# Designing a minibinder for a Bacillota ferredoxin-type protein

The target is a 4Fe-4S ferredoxin-type domain-containing protein from Bacillota, possibly a single domain of it.

Target sequence: MTKINAKGFLFNVDRCIGCHSCVLACKNENKTAAAVSWRRVTDNGGEGRYLSISCNHCSSPECFRVCPEHAYIKRRDGIVLIDSNRCAGCQTCVGACPYKAPQFDHAANRTGKCNYCIDRQKAGLLPACVTACPTGALQVHDFNKYGEKGTVPTVEGFPDIRLTKPSIRFYPPKEKKRYWINN

Starting binder: QYRYDEKAEKDPRIPKAQRDGFKRLLEQFESEEELREMLEELEELRKEIPSSIPRYFIEEIRRILEQ

All structures and binding changes described here are computational predictions, unconfirmed by measurement.

## The binder's helices and loops

With A17L+I49M, the binder is predicted to bind more strongly than the starting design. In helix 2, A17 only grazes target C19, S21 and L24, whereas leucine rests against C19 and L24. At loop position 49, methionine keeps isoleucine's contact with target Q139 and also reaches L126. Either mutation could help by burying more nonpolar surface. This variant becomes the reference, the best design so far, on which further mutations are made.

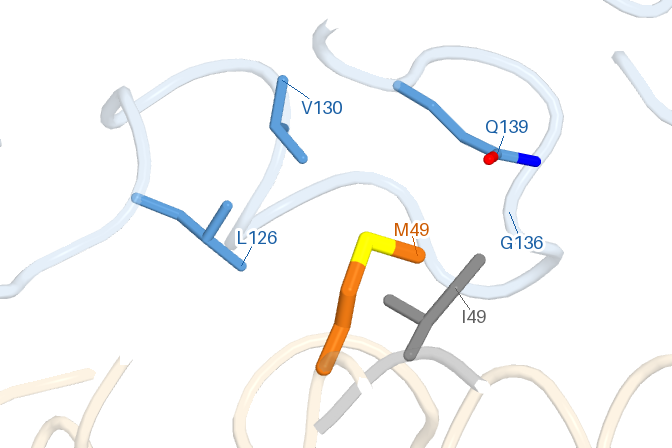
I49M beside target L126, V130, G136 and Q139, with the old side chain gray, the new one orange and target residues blue. Throughout, dashed lines are the polar contacts of just the one model drawn; the text goes by what most predictions agree on, which may be fewer bonds.

Predicted binding for R3F is far weaker than for the reference. R3, in the binder's opening loop, hydrogen-bonds to the backbone of target A123, pairs backbone to backbone with G124 and lies against L125. Phenylalanine cannot donate a side-chain hydrogen bond, which may matter, but the variant cannot be placed reliably on the target, so its contacts are unknown.

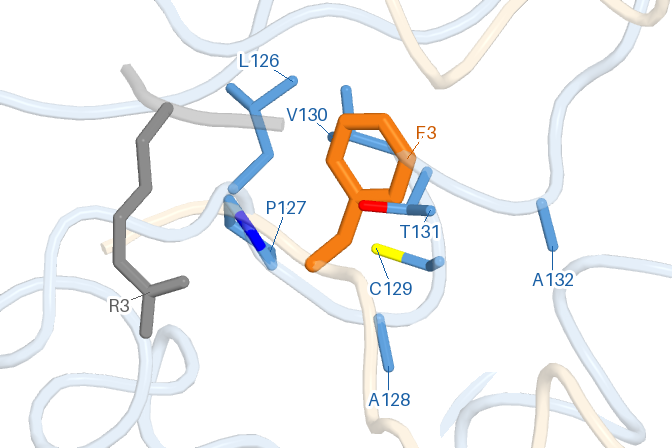
R3F, overlaid on the earlier pose, near target L126 through A132.

E41R brings a large drop in predicted binding. E41, in helix 3, forms a salt bridge with target R15. Arginine would replace that attraction with repulsion between positive charges, a likely reason why no dependable binding mode emerges.

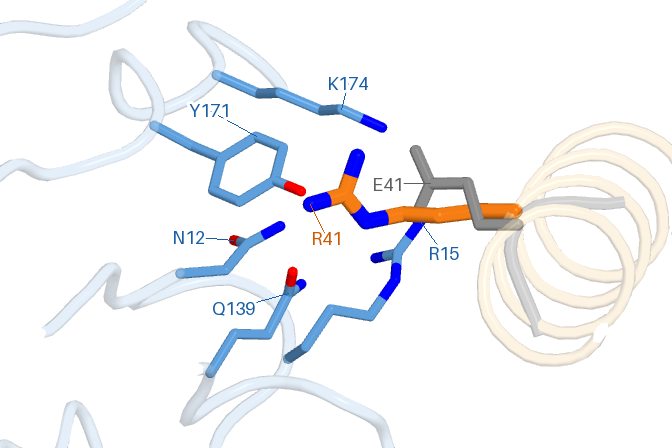
E41R, overlaid on the earlier pose, near target R15, Q139 and K174.

If the binder carries Y4V+D5K, it is expected to bind much less strongly. In the opening loop, Y4 brushes target L125, while D5 touches L125 and forms a salt bridge with R120. The variant's position is uncertain. Lysine facing arginine is an obvious suspect, though the loss of the tyrosine ring could contribute.

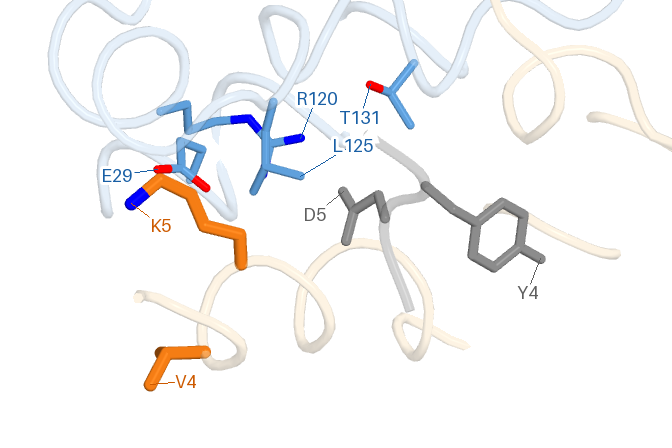
Y4V+D5K, overlaid on the earlier pose, near target R120, L125 and T131.

Modelled binding for G21F+E37W+S51N falls far below the reference. The original contacts are all faint: G21 in helix 2 with target I17 and C19, E37 in helix 3 with K174, and loop residue S51 with T131. Each replacement is larger, so crowding is plausible, but without a trustworthy structure the cause stays open.

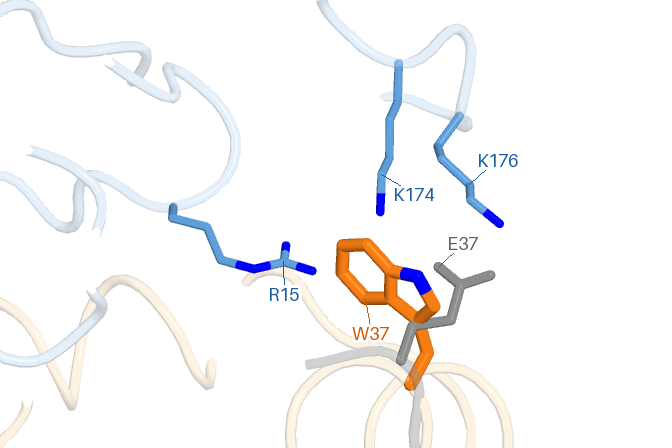
E37W, overlaid on the earlier pose, near target R15, K174 and K176.

## Helix 2 and its surroundings

R13Q+Q18F sharply weakens predicted binding. Loop residue R13 leans on target L24, while Q18 in helix 2 touches P134 and hydrogen-bonds to the backbone of A132. Phenylalanine cannot make that bond, and glutamine has less reach than arginine. The variant has no well-defined placement, and either mutation could be responsible.

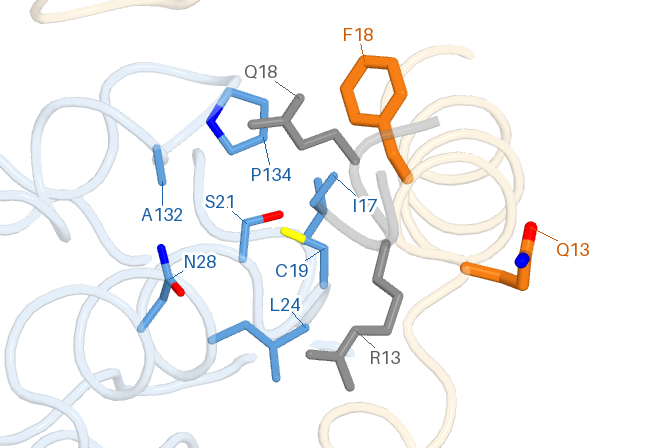
R13Q+Q18F near target L24, A132 and P134.

With Q1F+L25F+L42M, the binder is predicted to hold the target much less tightly. Q1, at the start of the chain, hydrogen-bonds to target K145; L25 in helix 2 meets I17, and L42 in helix 3 meets T135. The mutations remove a polar group and reshape hydrophobic contacts. The modelled complex is too uncertain to show which matters.

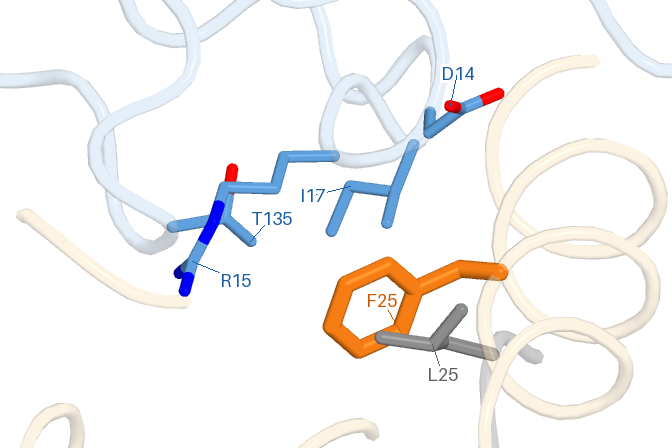
L25F near target D14, R15, I17 and T135.

Expected binding for R13M+Q18H+F29L is lower than for the reference. M13 loses arginine's contact with target L24. H18 keeps P134 and adds C19, but hydrogen-bonds to S21 instead of the A132 backbone. L29 skims target W180, where F29 had no steady contact. Although binder L25 gains target R15, binder D11 loses its bond to N28, and I14 leaves L24 and A25. This loosening along the target's helix may explain the decline.

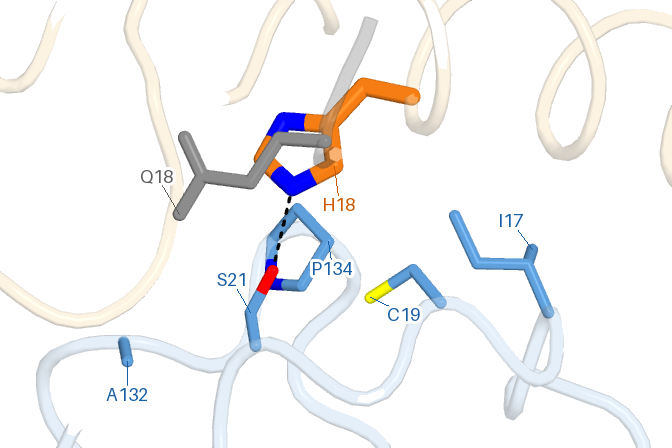
Q18H among target I17, C19, S21, A132 and P134.

F22Y+E34L reduces predicted binding greatly. F22 in helix 2 lightly touches target I17, and E34 in helix 3 lightly touches K176. A buried hydroxyl or a lost charge attraction could be costly, but these marginal contacts do not explain so large a change, and the variant yields no reliable structure.

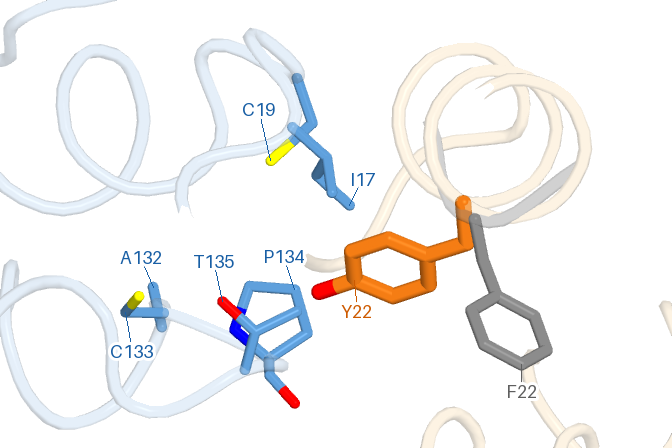
F22Y, overlaid on the earlier pose, near target I17, C19 and P134.

## The surface around target R15 and Q139

With L25R+M49Q, the binder is expected to bind more strongly. R25 preserves leucine's contact with target I17, as arginine's long hydrocarbon stem allows. Q49 only brushes target L126, V130 and Q139, a looser fit than methionine's. Elsewhere, binder E9 gains a hydrogen bond to target N28, and E41 settles against R15 as M38 leaves it. The mutated residues' own contacts do not account for the gain. Both mutations enter the reference.

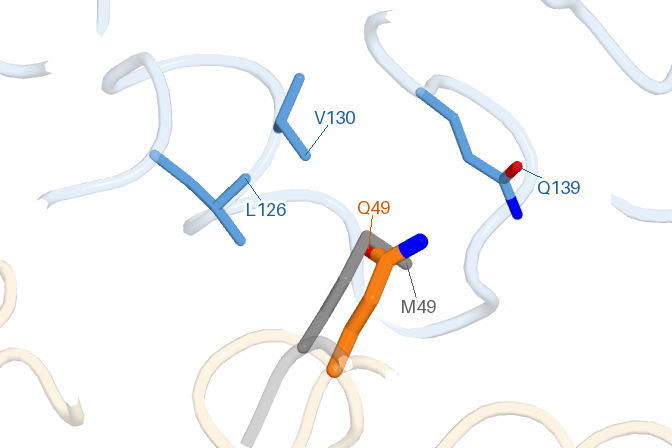
M49Q beside target L126, V130 and Q139.

Predicted binding for Q49A is below that of the reference. Alanine loses glutamine's light contacts with target L126, V130 and Q139, and binder F57 loses target I17. Position 49 seems to need some length, even when its contacts look minor.

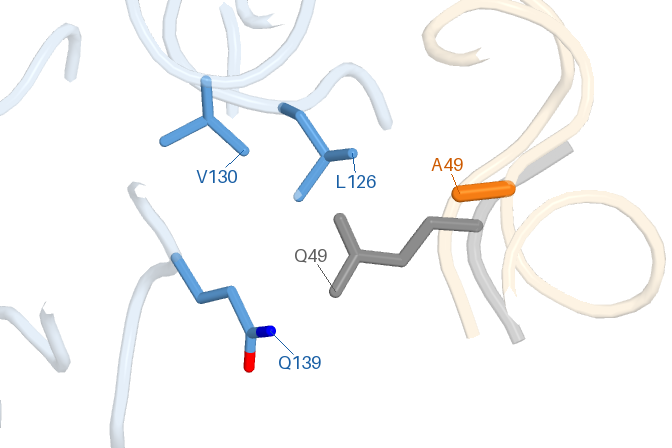
Q49A beside target L126, V130 and Q139.

M38W improves predicted binding. In helix 3, M38 hardly reaches target T135, whereas tryptophan lies against R15, I17 and T135. Its broad ring suits both nonpolar surface and the flat, charged end of an arginine, which probably explains the gain. Binder Q49 also acquires a hydrogen bond to target Q139, while E9 loses N28 and E41 loses its close packing with R15. W38 joins the reference.

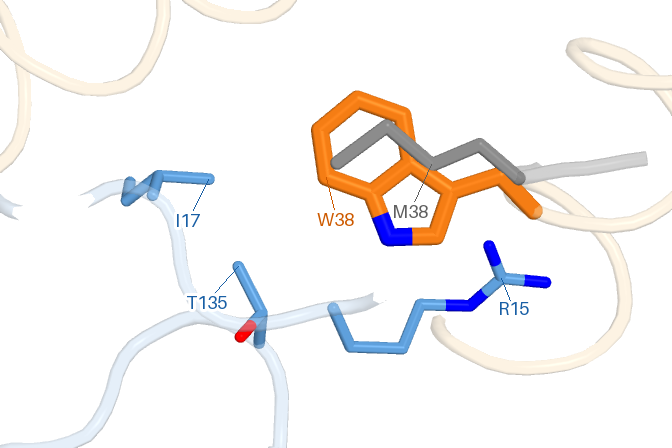
M38W against target R15, I17 and T135.

If methionine is restored by Q49M, the binder is predicted to bind about as strongly. Q49 rests on target L126 and hydrogen-bonds to Q139; M49 merely grazes L126 and G136. That bond therefore seems dispensable, and with alanine's result in mind, length appears to matter more than polarity. The reference keeps Q49.

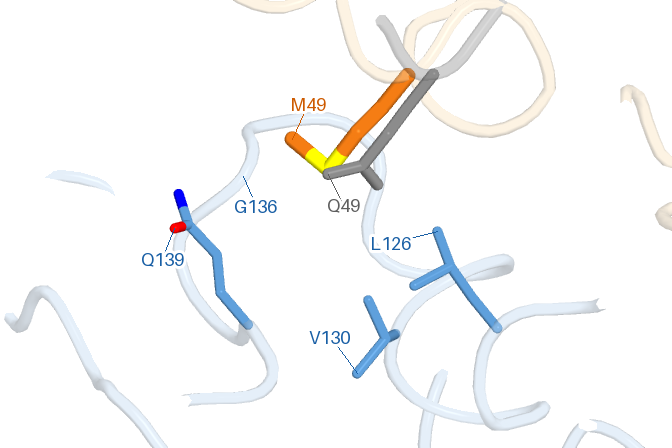
Q49M beside target L126, V130, G136 and Q139.

## The target's P134 loop and L24 helix

Modelled binding for P54R is about level with the reference. In helix 4, arginine keeps proline's contact with target P134 and adds hydrogen bonds to the backbone of C133 and P134. Binder L17 and Q18 gain target S21, and L45 gains T135. However, Q49 loses its bond to target Q139, and S52 loses its bonds to the V130 and T131 backbone. Gains and losses may cancel, and the reference keeps P54.

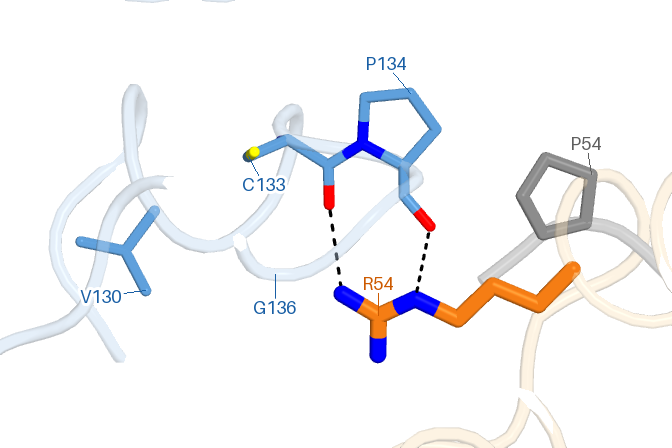
P54R near target V130, C133, P134 and G136.

A8I+R13E+P54R strengthens predicted binding. A8 in helix 1 only skims target T131, but the binder shifts, and I8 sits against S21, L24 and A25. E13 gives up arginine's contact with L24, while R54 again touches P134 and bonds to the C133 and P134 backbone. Binder D11 gains target L24, and I14 gains H20 and S21. Meanwhile, Y2 leaves target L125, and R3 loses its bonds to A123 and G124.

Since P54R alone made little difference, the gain probably involves at least one of the other mutations. Hydrophobic packing by I8 is an appealing explanation, but no variant isolates it. All three mutations are kept.

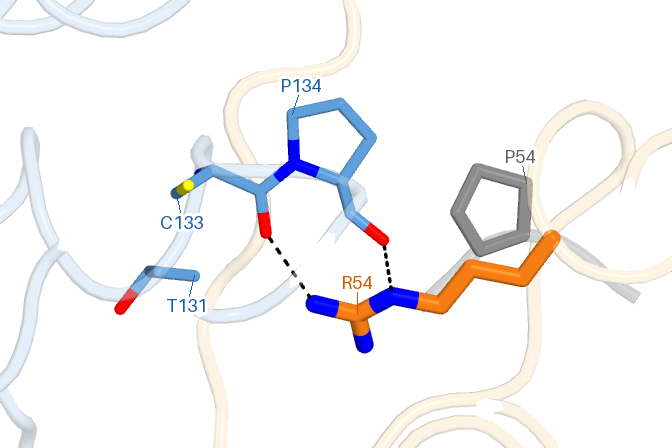
P54R near target T131, C133 and P134.

## What this target wants from a binder

That last variant is the best overall, carrying A8I+R13E+A17L+L25R+M38W+I49Q+P54R. It has a confidently modelled interface and is predicted to bind far more strongly than the starting design.

Final binder: QYRYDEKIEKDPEIPKLQRDGFKRRLEQFESEEELREWLEELEELRKEQPSSIRRYFIEEIRRILEQ

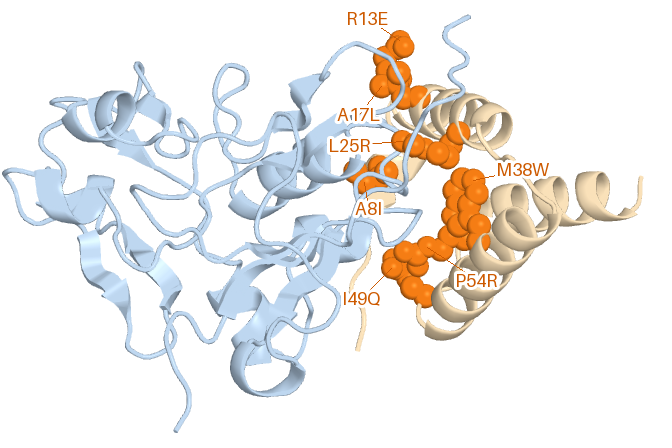
The final complex, with the target pale blue, the binder pale orange and side chains that differ from the start as orange spheres.

The predictions favor nonpolar side chains along the target's C19 to A25 stretch, supplied by binder I8, I14 and L17, with polar Q18 bonding to S21. Around target R15, they favor a large aromatic at binder position 38 and an acid at 41, the best-supported choices because each position was tested alone. Position 49 prefers a long side chain, either glutamine or methionine.

Binder F57 covers target I17 and P134, and position 54 meets P134 with either proline or arginine. In the final model, binder R25 hydrogen-bonds to the backbone of target C16 and G48, and E37 forms a salt bridge with K174. The opening loop also contributes in its shifted position, with R3 against target L125 and D5 now bonding to N28.

The predictions argue against a positive charge at binder position 41, phenylalanine at 3 and alanine at 49. Lysine at 5 and new aromatic residues at 18, 21, 25 or 37 also deserve caution, although these appear only in combinations and cannot be blamed individually.